Designing a minibinder for the ribosome maturation factor RimM

RimM is a bacterial protein that assists in the maturation of the small ribosomal subunit. Here it is the target of a 77-residue minibinder.

Target sequence: MAADVSLVLLGIVGAPHGVRGEVRIKTFTGDPLALAGYGPLSDEQGRRFEIAAIRPAKEVVVAQIKGVTSREGAETLNGVKLFVERSRLPEPEDEDEFLQTDLVGCSVIGPDGAILGTIAAVANYGAGDLLDIETPDGRSVLMPFTKAFAPRIDIAGRRIETLPPAGLFEDDDAA

Starting binder sequence: HSRPMTVGEYYLFKVKIARRFRRISDDFRVELLLVRNVSDDELEIDVRVDIRGRERDYTARLIRLDDGRYRFSVEER

A model of the two together, with the target as the first chain:
């Protein structure tokens, strides 16, 4: 299972951007900036790449790859395909579409089968769809709505099985 | 032994940013300007937040602590 890991293409490095080693990358993730969160990426030859910083630009992202500090260095990466092991992917972007009205009222089920709360709404504040979950004690918890964090949605059964990120249901730091 | 921040931690960070500004207003939008992997234990995101047409820029930080909990902060730029 782990030894038969398929690689998934997340982006293709393009031309250098500027003179300090940044590169343009065409991404294939739903959230282009999430590319920075996958940890080390690899090419087809097994070279490793770490994103130090990433920002959006029109139709691509501009990224600083660790250790690449010159335009000449960046040019050597032009055309490089960036992969990650499938096991490290969150949800693929938009394979399944669900109406908000179908999701509201579903029970949120944790990885151990415990009921974590109920969907109150679906919201998006500019950074992707979030599930607004009402906990049994009446708090509102926002969770990313992706297949990685909500891999199984049973509308007929009124349940969403989730794998929430650690710390999601803990209180925020008092500001 | 520390490890690089994961994509799960990136998404947790985005949630914490949204929650921080929702406490001010339900009428806001967040634009991510720059994501930095500062260290294995720290992410920073520069964000532009529009609250009812008034834009301000912030740097948000998420730091993974030794016990596996997170410290989150937001400072105006």
């Amino acid at each position: 299972m782990a030894a038969d890991v398929s690689l998934v293409l997340l982006g293709i490095v393009g031309a250098p951007h500027g003179v300090r080693g940044e590169v343009r990358i065409k991404t294939f993730t739903g959230d282009p900036l999430a590319l920075a969160g996958y940890g080390p990426l690899s090419d087809e030859q097994g070279r490793r790449f770490e994103i130090a910083a990433i920002r959006p630009a029109k139709e691509v992202v501009v990224a600083q790859i660790k250790g690449v500090t010159s335009r000449e260095g960046a040019e050597t990466l032009n055309g490089v395909k960036l992969f990650v092991e499938r096991s490290r992917l969150p949800e693929p972007e938009d394979e399944d579409e669900f109406l908000q009205t179908d999701l509201v009222g579903c029970s949120v089920i944790g990885p151990d089968g415990a009921i974590l709360g109920t969907i109150a709404a679906v919201a998006n504040y500019g950074a992707g769809d979030l599930l607004d979950i009402e906990t049994p004690d009446g708090r509102s918890v926002l969770m990313p709505f992706t297949k990685a964090f909500a891999p199984r949605i049973d509308i007929a059964g009124r349940r969403i099985e989730t794998l929430p990120p650690a710390g999601l249901f803990e209180d925020d730091d008092a500001a | 032994h520390s490890r690089p921040m994961t994509v799960g931690e990136y998404y947790l960070f985005k949630v914490k940013i949204a929650r921080r500004f929702r406490r001010i207003s339900d009428d806001f939008r967040v634009e991510l300007l720059l994501v930095r992997n500062v260290s294995d234990d720290e992410l920073e995101i520069d964000v532009r937040v529009d609250i009812r047409g008034r834009e301000r820029d912030y740097t948000a930080r998420l730091i993974r602590l030794d016990d596996g909990r997170y410290r989150f902060s937001v400072e105006e730029r």

The site spans two regions of the target. One includes D31, the helical residues L33 to G37, and a strand from A52 to P56. The other includes the Y125 loop, the strand residues D132 and S140 to P144, and a later loop containing L168 and F169. The binder meets them with its first helix and first strand, and that strand forms backbone hydrogen bonds with the target's A52, I54 and Y125.

All structures and binding effects described here are computed predictions, not experimental measurements. Each candidate is made from, and compared with, the best design so far, called the reference. Substitutions always refer to the binder.

1. The first candidate combines Y to D at position 10 with R to A at position 23, both in the first helix. Y10 hydrogen-bonds to the target's D31 and rests against L33 and A34, while R23 forms a salt bridge with the target's D172. The candidate scores far below the reference and is dropped. The model cannot place it on the target with confidence, so its contacts are unknown. Exchanging an aromatic ring for a carboxylate beside the acidic D31 is a plausible cause, but the effect of removing R23 cannot be separated from it.

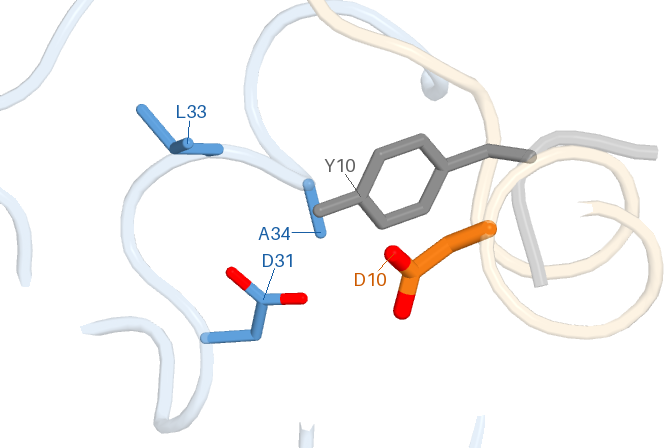
Y to D at position 10 near the target's D31, L33 and A34, with the variant laid onto the earlier pose; in the close-ups the old side chain is gray, the new one orange and target residues blue. The close-ups each come from a single predicted structure, whose polar contacts are dashed; the discussion ignores those that don't recur across predictions.

2. Next, Y to M at helix position 11 is paired with L to W at strand position 34. Y11 lies against the target's P144 and F149, and L34 against its I54 and R55. Predicted affinity decreases, and neither substitution is kept. M11 retains the partners of the tyrosine, whereas W34 trades I54 for A53, a target residue that the binder's R36 now touches too. The bulky indole may suit this strand poorly, although the pair does not establish which substitution is responsible.

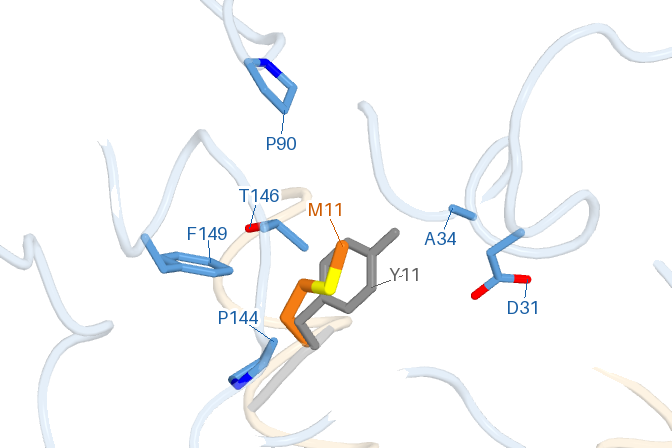
Y to M at position 11, with target residues including P90, P144 and F149.

3. The substitution is V to I at position 7, early in the helix. V7 sits against the target's G37, Y38 and P90 and shares a backbone hydrogen bond with G37. This candidate ranks higher and becomes the reference. I7 preserves those interactions and also reaches the target's A34, while the binder's Y10 gains contact with G37. The extra carbon probably fills this largely nonpolar spot more completely. The gain comes despite the loss of the salt bridge from the binder's R23 to the target's D172.

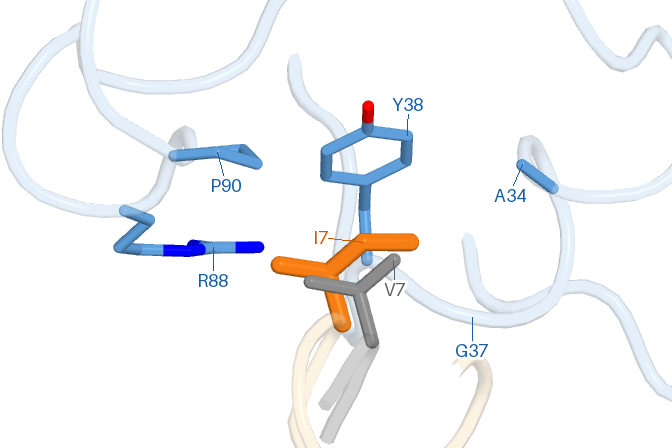
V to I at position 7, among the target's A34, G37, Y38 and P90.

4. With L to G at position 34, the strand gives up a side chain that in the reference touches the target's I54. The candidate scores about level with the reference, which stays. G34 only grazes the target, and elsewhere the binder's Y11 gains contact with P90 as I7 loses A34. The leucine apparently contributes little, even though it lies at the interface.

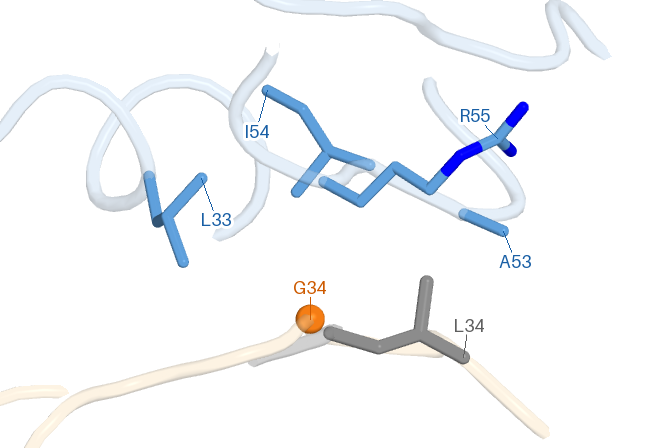
L to G at position 34, beside the target's A53, I54 and R55.

5. Y to R at position 11 puts a charged chain in place of the ring that meets the target's P144 and F149. Predicted affinity is essentially unchanged, and the tyrosine is retained. R11 makes only glancing contact with the target's E91, P144 and T146, and the binder's V15 loses its contact with L168. Since giving up the ring has no clear cost, position 11 seems to be a tolerant one.

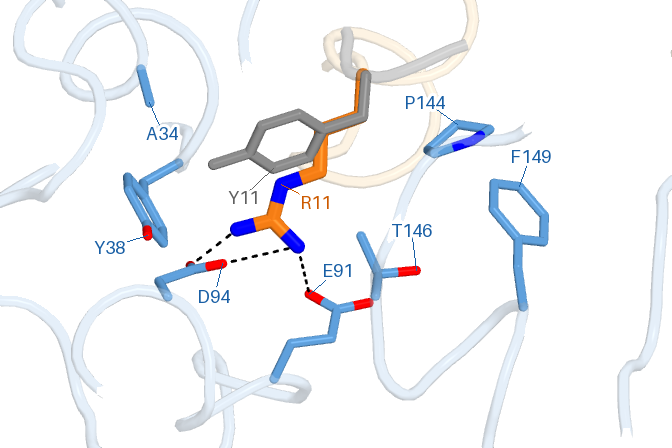
Y to R at position 11, with target residues including E91, P144, T146 and F149.

6. This candidate carries N to W at position 37, in the first strand. The side chain of N37 hydrogen-bonds to the backbone of the target's A36 and I51, and its own backbone pairs with A52. The substitution is predicted to weaken binding greatly and is discarded. W37 keeps the backbone pairing and leans on the target's A36 and G37, but the side-chain hydrogen bonds disappear. So do the contacts of the binder's P4, Y10 and V15 with P40, G37 and L168, respectively. A compact amide can bridge nearby backbone groups in a way that an indole cannot, which suggests that N37 anchors this end of the interface.

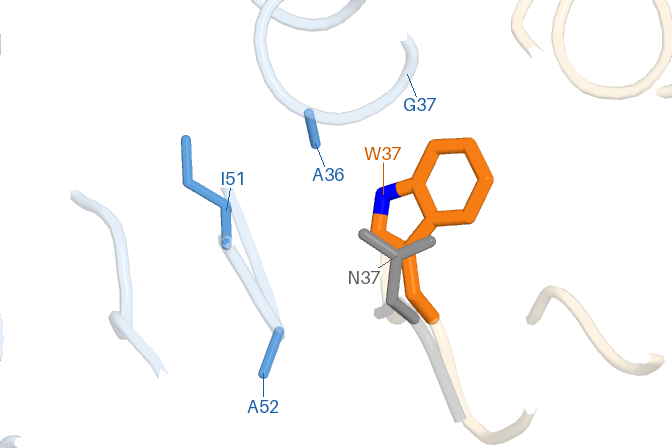
N to W at position 37, near the target's A36, G37, I51 and A52.

7. L to A at position 32 shortens a strand residue that rests on the target's L33. The candidate ranks lower, so the leucine stays. A32 scarcely reaches the target's L33 and P56. The binder's I7 also loses contact with A34, and K14 loses a hydrogen bond to the backbone of A127, although R22 gains one to Y125. A methyl group is probably too small to maintain the hydrophobic contact between the two leucines.

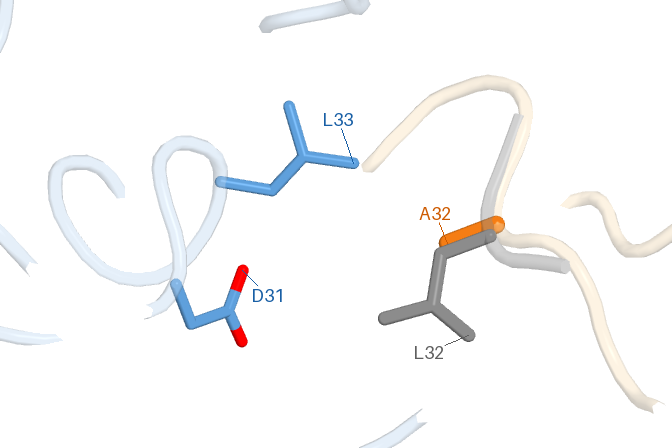
L to A at position 32, beside the target's D31 and L33.

8. Position 34 now changes from L to E, replacing the leucine that touches the target's I54. The candidate scores above the reference and takes its place. E34 lies along the target's R55, while the binder's Y11 and R36 pick up contacts with P90 and A53. A negative side chain beside an arginine may be electrostatically favorable, though no salt bridge is modelled. This reading fits the neutral result with glycine: the position has little need of leucine, yet can profit from a side chain suited to R55.

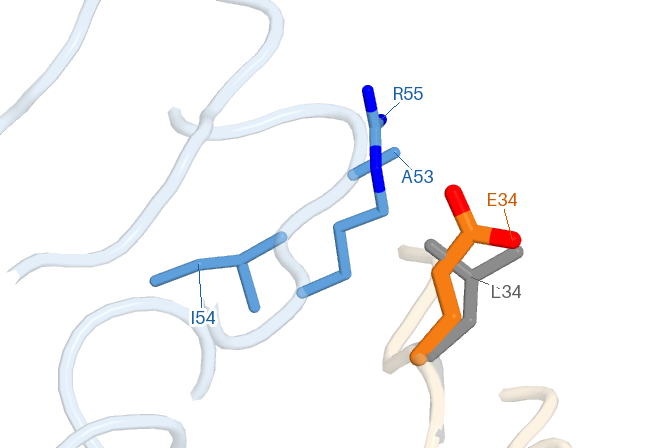
L to E at position 34, beside the target's A53, I54 and R55.

9. The next substitution is R to K at helix position 22. In the reference, R22 forms a salt bridge with the target's D132 and a hydrogen bond with its Y125. Predicted affinity decreases, and the arginine is kept. K22 preserves the salt bridge and still touches Y125, but no longer hydrogen-bonds to it. Positive charge alone seems insufficient, perhaps because the broad guanidinium group can serve several partners more readily than the amine of lysine.

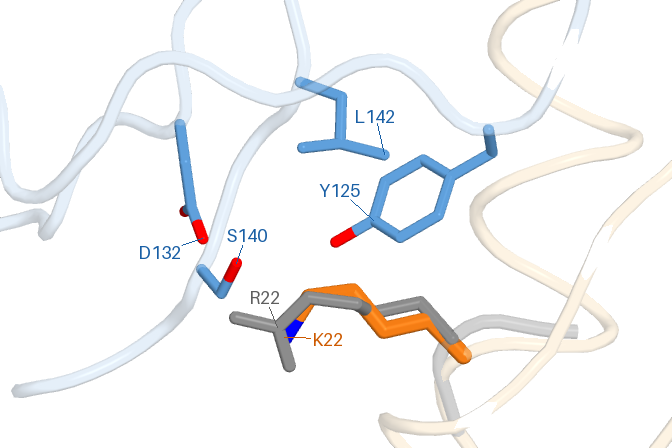
R to K at position 22, with the target's Y125, D132, S140 and L142.

10. Here R to P at position 3 accompanies R to K at position 22. R3 lies in the opening loop and has no persistent contact with the target, while R22 engages D132 and Y125 as before. The pair ranks lower and is set aside. P3 likewise forms no lasting contact, and K22 touches Y125 with neither the hydrogen bond nor the salt bridge. The lysine was unfavorable by itself and could account for the decline, with no sign that proline makes up for it.

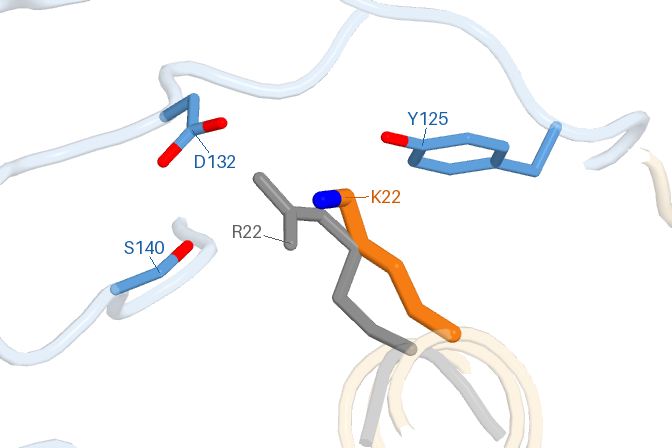
R to K at position 22, with the target's Y125, D132 and S140.

11. Two helix substitutions come together, L to S at position 12 and K to L at position 16. L12 contacts the target's P165 and L168, whereas K16 has no stable partner on the target in the current reference. The combination is predicted to strengthen binding and becomes the reference. Both S12 and L16 now touch the target's F169. A smaller residue at 12 may make room for this ring while leucine, one helical turn away, offers it a nonpolar surface. Neither substitution is tested alone, so the gain belongs to the pair.

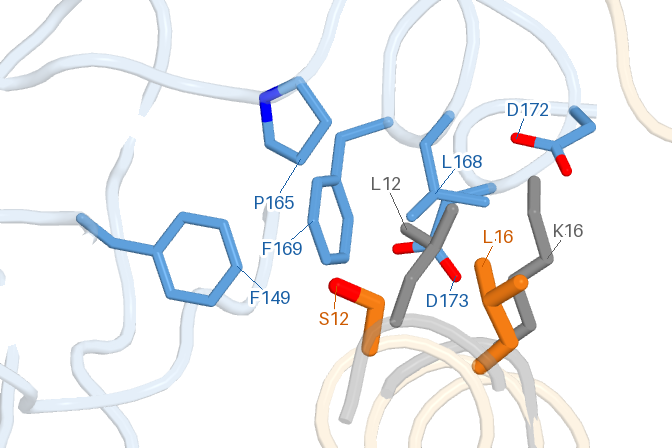
L to S at position 12 and K to L at position 16, with target residues including P165, L168 and F169.

12. This candidate joins S to K at position 12 with E to D at position 34. S12 touches the target's F169, and E34 its R55. Predicted affinity decreases sharply, and both substitutions are dropped. K12 leaves F169 and hydrogen-bonds to the backbone of A166, while D34 remains against R55. The binder's R19 gains a salt bridge with D172 but loses its close fit against L142. A long, charged chain may disturb the arrangement around F169, though the shorter acid at 34 could also contribute. The new polar interactions do not offset the cost.

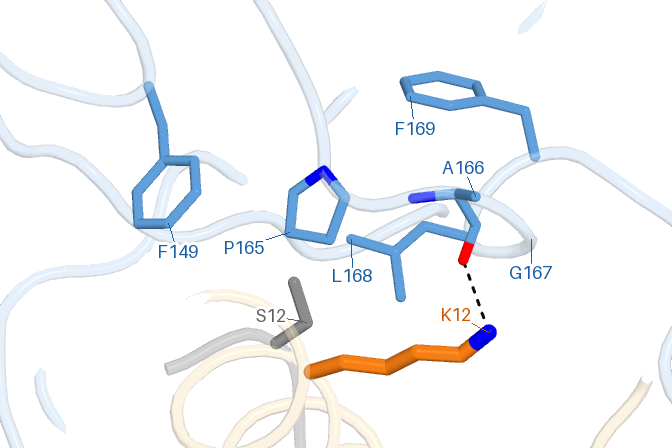
S to K at position 12, with target residues including A166, L168 and F169.

13. F to I at position 72 alters the binder's fourth strand, at a residue with no sustained target contact. The candidate scores far below the reference and is not kept. No reliable arrangement of the complex emerges, and no lost side-chain contact with the target explains the result. The phenylalanine may instead support the binder's own fold.

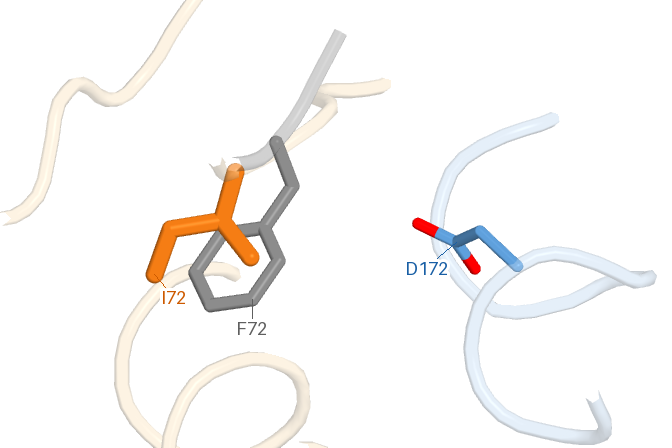
F to I at position 72, with the variant laid onto the earlier pose and the target's D172 drawn.

14. Y to M at position 11 is now tested alone, in a reference where Y11 touches the target's P90. It ranks about the same, and the tyrosine stays. M11 contacts the target's P90, P144 and T146, and the binder's V15 gains contact with L168 while R19 loses its fit against L142. Reaching more of the target thus brings no clear advantage at this position. The result also points to W34 as the likelier liability in candidate 2, although the two backgrounds differ.

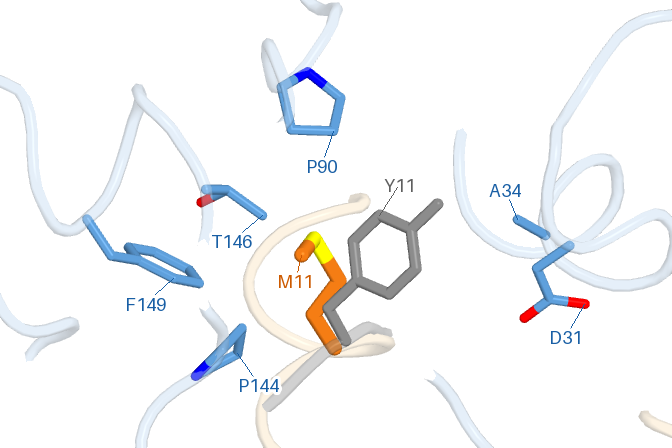
Y to M at position 11, with target residues including P90, P144 and T146.

15. Position 72 changes from F to M, again replacing a ring that does not regularly touch the target. The substitution is predicted to weaken binding substantially, so F72 remains. M72 makes no lasting target contact either, yet the binder adopts a different pose. With both a branched and a flexible hydrophobic replacement faring badly, the shape of the ring may be what holds the binding surface in position.

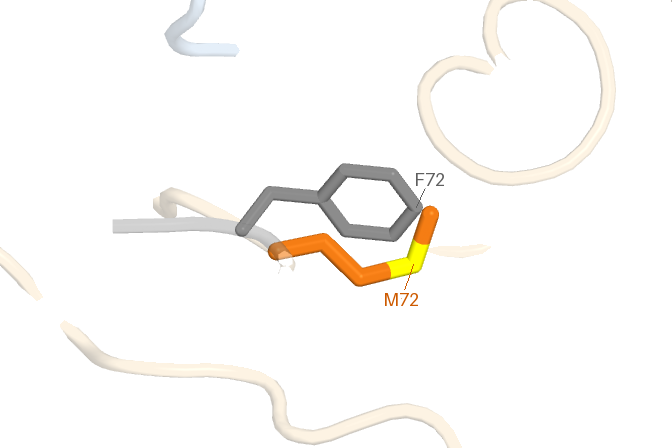
F to M at position 72, with the old binder laid onto the new pose and no target residue near enough to draw.

16. R to T at position 36 replaces a first-strand residue that lies against the target's A53. The candidate ranks far lower and is discarded. T36 has no persistent partner on the target, and the binder sits in another orientation. Arginine may help to set the alignment of the paired strands, but its modest contact with A53 hardly explains so large an effect.

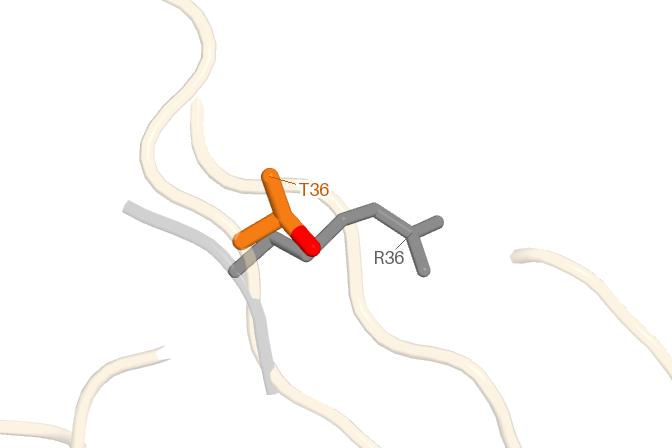
R to T at position 36, with the old binder laid onto the new pose and no target residue near enough to draw.

17. R to L at position 19 is combined with R to Y at position 36. R19 hydrogen-bonds to the backbone of the target's L142 and touches L142, F169 and D173, while R36 contacts A53. Predicted affinity decreases greatly, and the reference stands. L19 meets L130 and L142 without the hydrogen bond, Y36 still touches A53, and the pose shifts. The binder's S12 gains contacts with T146 and F149, and L16 with P144, but V15 loses L142 and R22 loses its bonds to D132 and S140. The helix appears to slip from its polar anchors. Either substitution could be responsible, especially as replacing R36 alone was also costly.

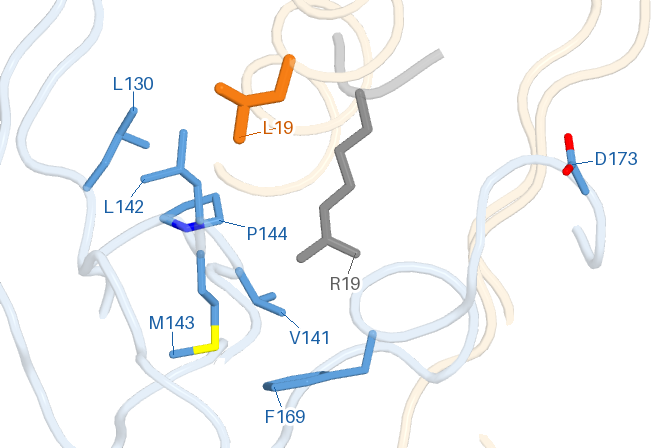
R to L at position 19, with target residues including L130, L142, F169 and D173.

The best design overall is candidate 11, which carries V to I at position 7, L to S at position 12, K to L at position 16 and L to E at position 34. It ranks far above the starting binder, and its interface is predicted with confidence.

Final binder sequence: HSRPMTIGEYYSFKVLIARRFRRISDDFRVELLEVRNVSDDELEIDVRVDIRGRERDYTARLIRLDDGRYRFSVEER

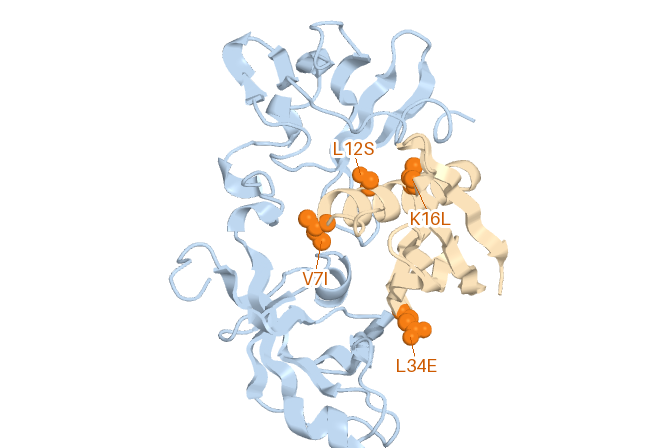
The whole final complex, with the target pale blue, the binder pale orange and the side chains that differ from the start as orange spheres.

For this target, the predictions favor a strand that pairs with the RimM backbone and a helix that combines nonpolar contacts with well-placed polar groups. On the strand, they favor leucine at 32 against the target's L33, glutamate at 34 beside R55, arginine at 36 over A53, and asparagine at 37 to bond with the backbone of A36 and I51. On the helix, they favor isoleucine at 7 against the target's A34, G37, Y38 and P90, arginine at 22 toward D132, and the pairing of a small serine at 12 with leucine at 16 around F169. The binder's Y10 and R19 also look worth keeping, for their hydrogen bonds to D31 and L142, although each was replaced only in combination.

Position 11 is permissive, accepting tyrosine, methionine or arginine with little predicted difference. The models disfavor a bulky ring at 37, alanine at 32, threonine at 36 and lysine at 22, and they cast doubt on lysine at 12 and on tryptophan or aspartate at 34, each seen only alongside another substitution. They also favor leaving the binder's F72 in place, even though it has no lasting contact with RimM.